# A nanobody against a Thermaceae helix-turn-helix protein

The target, a helix-turn-helix domain-containing protein from Thermaceae (possibly one domain of it): MGNFRYIELSQEEDEQLRAIEQSPHMNKKVRLRSQMIRLSNQRWEMSRIAGYVGCHVRTVGAALNAWVSRKFEGLADRPQKGNRRKLHAEALQFMRDKLAEDRCWN

The starting nanobody: DVQLVESGGGLVQAGGSLGLSCAASGTIFDPNLYGWYRQAPGKQREMVATSTRSGITKYADSAKGRFTISRDNAKNTVYLQMNSLKPEDTAVYYCNYIAFDGDTFIRNYWGQGTQVTVSS

The site comprised a helical stretch of the target from Gln11 to Gln22, the loop from Ser23 to Asn27, Val30, and a second segment from Phe72 to Pro79. The nanobody initially met the first helix largely with framework and CDR3 residues, reached the loop with all three CDRs, and laid CDR3 against the second segment. Residues are numbered sequentially along each chain, not by an antibody scheme.

All structures, and all verdicts on whether a change helped binding, came from computation rather than experiment. Each mutant was made from, and compared with, the current lead, the best design up to that point.

## 1. Ile106 to Val

Ile106, in CDR3, rested on the target's Phe72 and Leu75. Shortening it to Val left predicted binding about the same, and the starting design remained the lead. Val106 kept Phe72 and exchanged Leu75 for Val30, suggesting that this hydrophobic patch could accommodate either branched side chain.

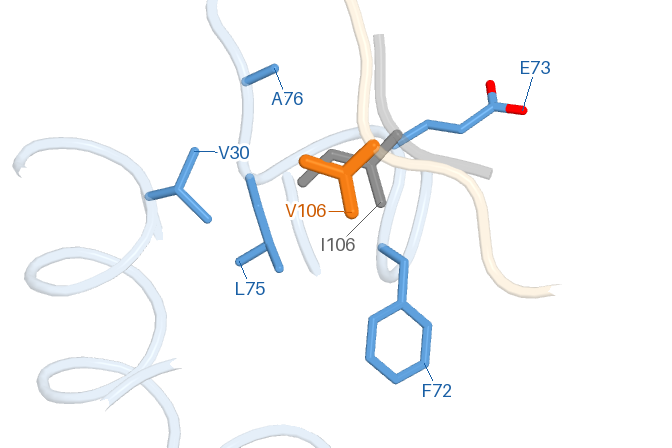
Ile106 to Val near target Val30, Phe72 and Leu75, with the old side chain gray, the new one orange and target residues blue. Each close-up shows one of several predicted models, with close polar atoms joined by dashes; some don't hold up in repeat predictions, and the text doesn't count them.

## 2. Leu33 to Lys

Leu33, in CDR1, lay against the target's Ala19. The Lys mutant came out far behind in the prediction, and no reliable binding arrangement was found. A plausible reason is that a charged amine would give up water on this largely nonpolar part of the helix and gain little in return.

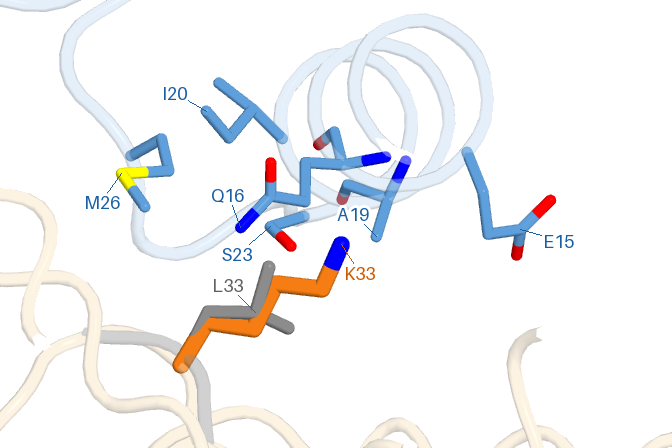
Leu33 to Lys, overlaid on the earlier design's pose, near target Ala19, Ile20 and Ser23.

## 3. Phe100 to Gln

Phe100, in CDR3, leaned on Met26 and Asn27 of the target loop. Replacing it with Gln was predicted to improve binding greatly, and this mutant became the current lead. Gln100 formed a hydrogen bond to the backbone of Asn27, which a phenyl ring cannot do. The nanobody's Asp103 also no longer sat close to the like-charged target Asp77. Both differences may have contributed.

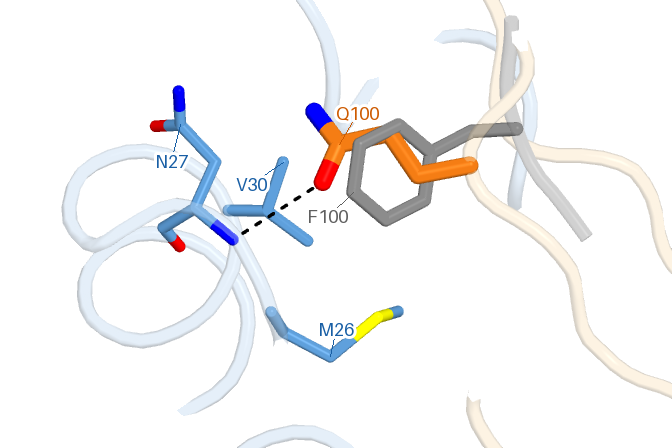
Phe100 to Gln beside target Met26, Asn27 and Val30.

## 4. Ile98 to Phe

Ile98, in CDR3, was in contact with the target's Gln16 and Ile20. With Phe here, the design fell behind in the prediction. The ring touched Ile20, Met26 and Phe72 but left Gln16, and the nanobody's Ile106 lost its contact with Phe72. New hydrogen bonds from nanobody Met47 to target Glu15, and from Ser54 to target His25, did not compensate. The larger side chain probably disturbed an already close fit.

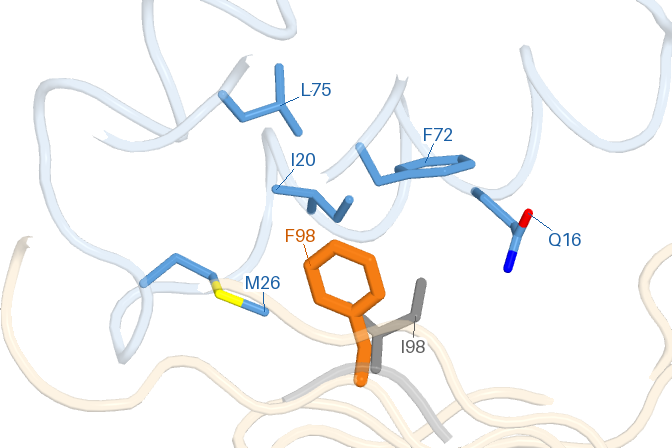
Ile98 to Phe among target Gln16, Ile20, Met26 and Phe72.

## 5. Ile56 to Lys

Ile56, in CDR2, touched the target's Pro24. The change to Lys made little difference to predicted binding and was not kept. Lys56 had no lasting contact with the target, so the packing on Pro24 appeared dispensable, and the new charge could presumably remain in water.

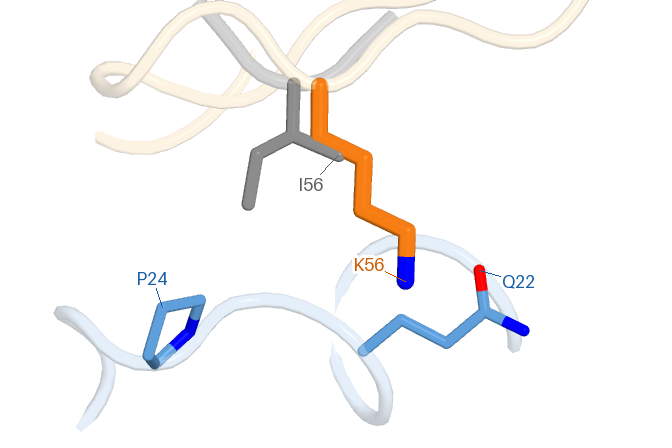
Ile56 to Lys near target Gln22 and Pro24.

## 6. Leu33 to Phe

In the current lead, CDR1's Leu33 nestled against the target's Ala19, Ile20 and Ser23. Phe was predicted to impair binding severely. It retained only Ala19. Elsewhere, nanobody Tyr37 came away from target Gln16 and Thr52 from target Ser23, although Lys58 gained contact with target Glu15. Hydrophobicity alone seemed insufficient here: a broad, rigid ring may have kept the neighboring surfaces from closing.

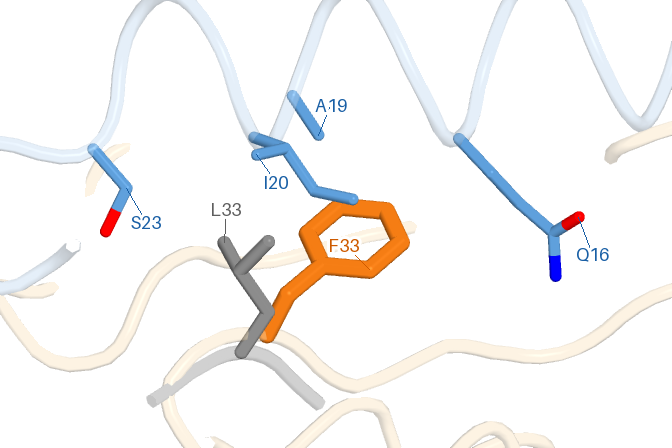
Leu33 to Phe against target Gln16, Ala19, Ile20 and Ser23.

## 7. Ile98 to Arg

CDR3's Ile98, still resting on the target's Gln16 and Ile20, was changed to Arg. The prediction put this mutant far behind, without a dependable model of the complex. Arg is both long and charged, and was probably ill suited to a spot bordered by the target's Ile20, Met26 and Phe72, where even the uncharged bulk of Phe had fared poorly.

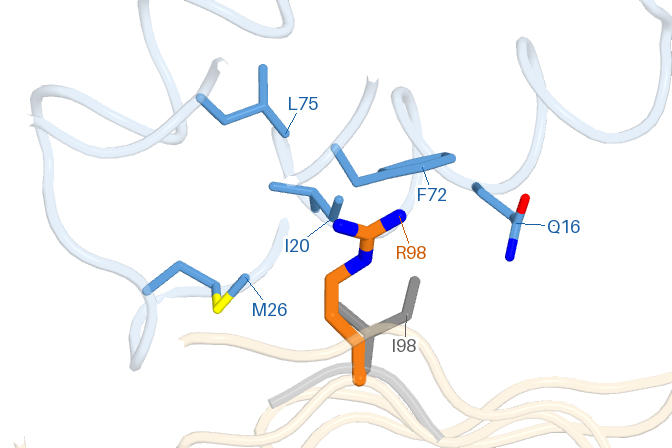
Ile98 to Arg, overlaid on the earlier design's pose, among target Gln16, Ile20, Met26 and Phe72.

## 8. Asn32 to Tyr

Asn32, in CDR1, hydrogen-bonded to the backbone of the target's His25 and lay against Met26. A large loss of binding was predicted for Tyr, and the mutant could not be placed on the target with confidence. A short amide can reach a nearby backbone at close quarters, whereas Tyr carries its polar group at the far end of a ring, likely too distant to serve the same purpose.

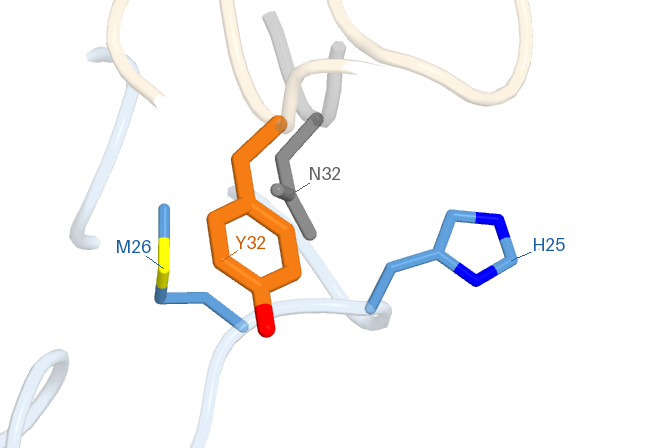
Asn32 to Tyr beside target His25 and Met26.

## 9. Phe105 to Ser and Ile106 to Val

Two adjacent CDR3 residues changed together. Phe105 only grazed the target's Glu73 and Ala76, while Ile106 now sat on Val30 and Phe72. The double mutant came out ahead in the prediction and became the current lead.

Ser105 just brushed Ala76, and Val106 lay against Met26, Val30, Phe72 and Leu75. Removing a little-used ring may have let the loop settle into this hydrophobic patch. Val106 alone had been neutral, but in a design that still carried Phe100, and Ser105 was never tested alone, so the gain could be assigned only to the pair.

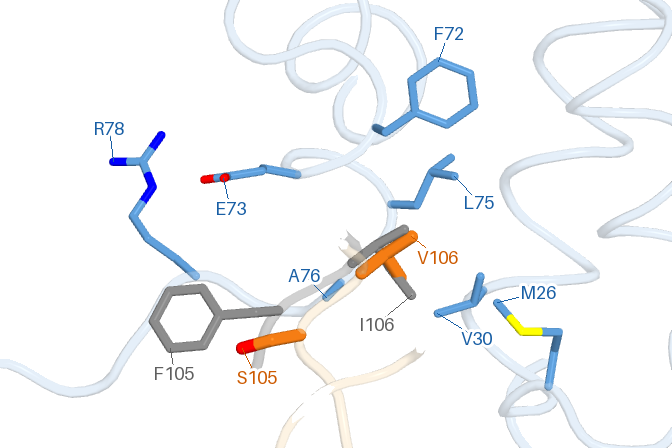
Phe105 to Ser and Ile106 to Val near target Met26, Val30, Phe72, Glu73, Leu75 and Ala76.

## 10. Arg53 to Lys

Arg53, in CDR2, lay along the target's His25. Predicted binding was essentially unchanged with Lys, and the current lead stood. Lys53 made the same contact, which suggested that a long, positively charged side chain sufficed and the guanidinium group added nothing special.

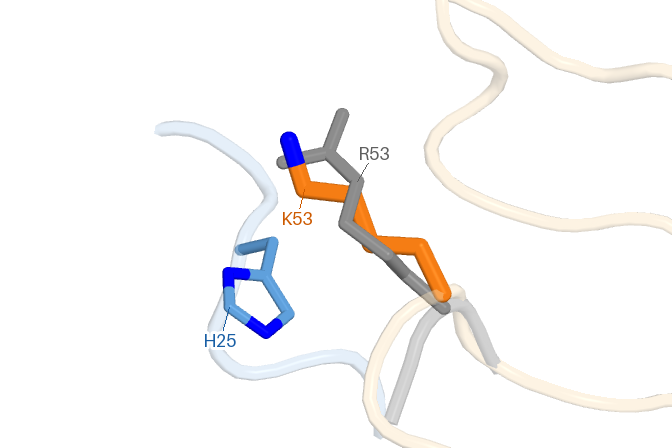
Arg53 to Lys beside target His25.

## 11. Asn32 to Trp

CDR1's Asn32, with its hydrogen bond to the target's His25 backbone and its contact with Met26, was changed to Trp. This was predicted to impair binding sharply. The indole reached Met26 and Val30, but the hydrogen bond disappeared. The nanobody's Leu33, Met47 and Gln100 also lost their packing on target Ser23, Glu15 and Met26, respectively. As with Tyr, the ring seemed too large to stand in for the amide.

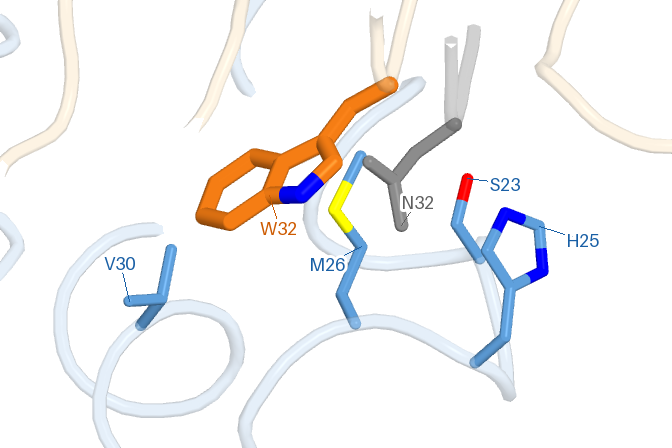
Asn32 to Trp near target Ser23, His25, Met26 and Val30.

## 12. Thr104 to Ile

Thr104, in CDR3, made only glancing contact with the target's Ala76. The Ile mutant finished about level in the prediction and was not carried forward. Ile104 reached the target's Pro79, but this added hydrophobic contact, at the margin of the site, apparently counted for little.

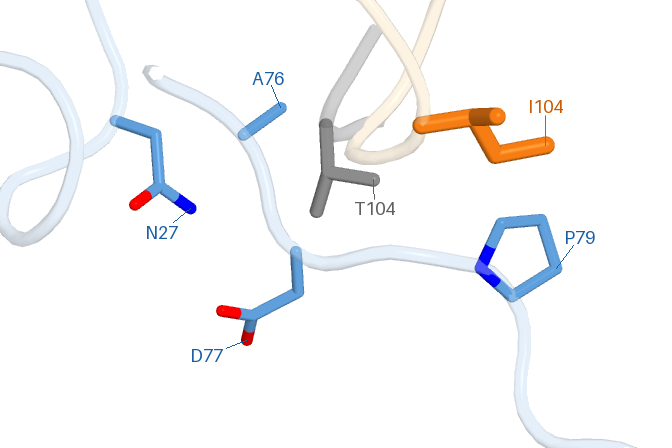
Thr104 to Ile near target Ala76, Asp77 and Pro79.

## 13. Asn32 to Phe and Thr52 to Ser

Asn32 in CDR1 engaged the target's His25 backbone and Met26, and Thr52 in CDR2 touched the target's Ser23. Changing both left the mutant far behind in the prediction.

Phe32 lay on Ser23 and Met26 without the hydrogen bond, and Ser52 made no persistent contact. The nanobody also lost the bond from Gln100 to the target's Asn27 backbone, along with the packing of Leu33 on target Ser23 and Tyr37 on target Gln16. The result resembled those for the other aromatic residues at position 32, but the share due to Ser52 could not be separated.

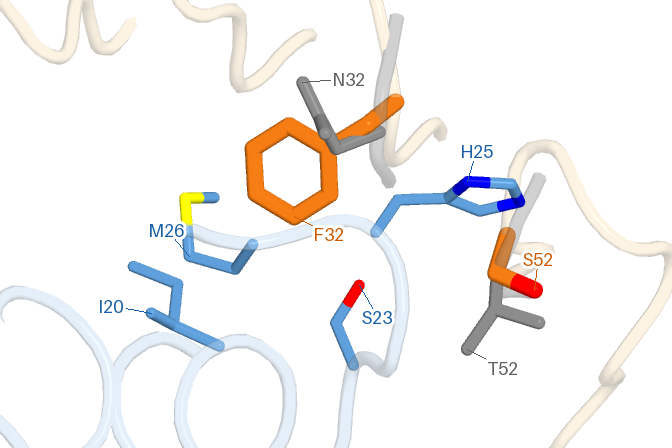
Asn32 to Phe and Thr52 to Ser around target Ser23, His25 and Met26.

## 14. Leu33 to Ile

Leu33 in CDR1, lying against the target's Ala19, Ile20 and Ser23, was exchanged for its isomer. Ile was predicted to improve binding, and the mutant became the current lead. It touched the same residues, so the contacts did not explain the gain. Branching nearer the backbone may have given a closer fit while avoiding the charge of Lys and the bulk of Phe.

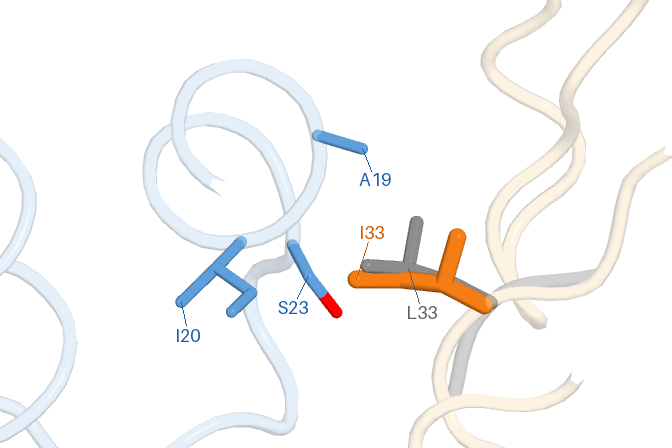
Leu33 to Ile against target Ala19, Ile20 and Ser23.

## 15. Ser54 to Gly

Ser54, in CDR2, skimmed the target's Pro24 and His25. Removing its side chain had no clear effect on predicted binding, and Ser was retained. Gly54 remained in faint contact with His25, consistent with a peripheral position where the hydroxyl contributed little.

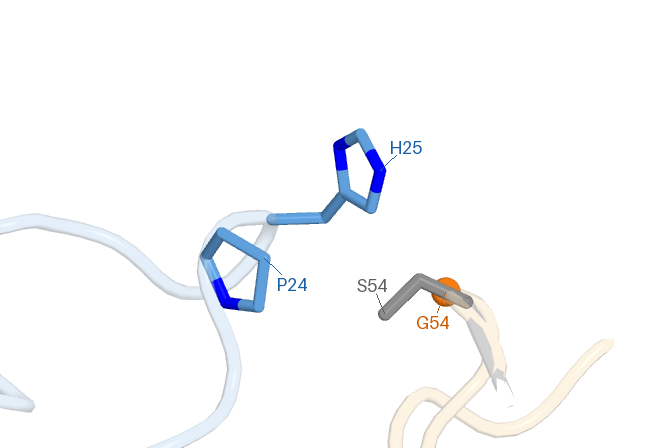
Ser54 to Gly near target Pro24 and His25.

## 16. Asn96 to Leu and Ile98 to Ser

In CDR3, Asn96 hydrogen-bonded to the target's Gln16, while Ile98 rested on Gln16 and Ile20. Together, the changes were predicted to impair binding greatly, and no trustworthy complex emerged. Leu cannot make the side-chain hydrogen bond, and Ser offers little nonpolar surface to Ile20. Either loss, or both, could have been responsible.

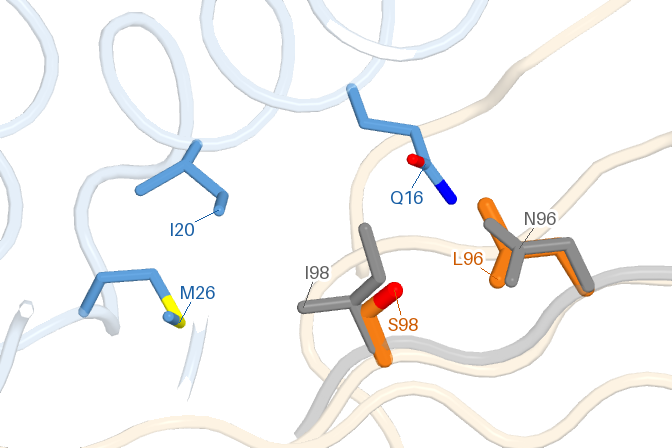
Asn96 to Leu and Ile98 to Ser, overlaid on the earlier design's pose, near target Gln16, Ile20 and Met26.

## The resulting design

The best design was mutant 14, which carried Leu33 to Ile, Phe100 to Gln, Phe105 to Ser and Ile106 to Val. It came out far ahead of the starting nanobody in the prediction, with a confidently modelled interface.

Its sequence: DVQLVESGGGLVQAGGSLGLSCAASGTIFDPNIYGWYRQAPGKQREMVATSTRSGITKYADSAKGRFTISRDNAKNTVYLQMNSLKPEDTAVYYCNYIAQDGDTSVRNYWGQGTQVTVSS

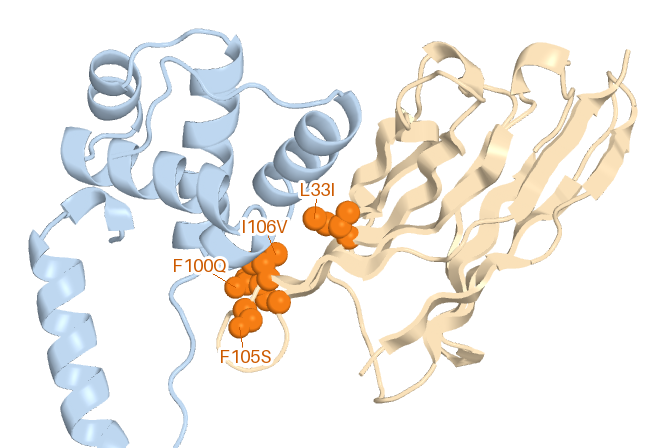
The whole final complex, with the target pale blue, the nanobody pale orange and the side chains that differ from the start as orange spheres.

## What this target wants from a binder

The predictions favored medium-sized aliphatic side chains on the target's nonpolar surfaces: Ile33 against Ala19, Ile20 and Ser23, Ile98 against Gln16 and Ile20, and Val106, accompanied by Ser105, against Met26, Val30, Phe72 and Leu75. Along the target loop they favored amides that could bond to the backbone, with Asn32 reaching His25 and Gln100 reaching Asn27.

Around these, nanobody Asn96 and Asn108 hydrogen-bonded to target Gln16, and Thr50 to target Arg18, while Arg45 and Lys58 formed salt bridges with target Glu12 and Glu15. None of these was changed on its own, so their individual value remained unknown. Nanobody positions 53, 54, 56 and 104 tolerated the changes tried, without benefit.

The predictions argued against aromatic rings at nanobody positions 32, 33 and 98, positive charge at 33 and 98, and giving up Asn96 and Ile98 together. Overall, they favored compact hydrophobic packing and well-placed backbone hydrogen bonds over added bulk.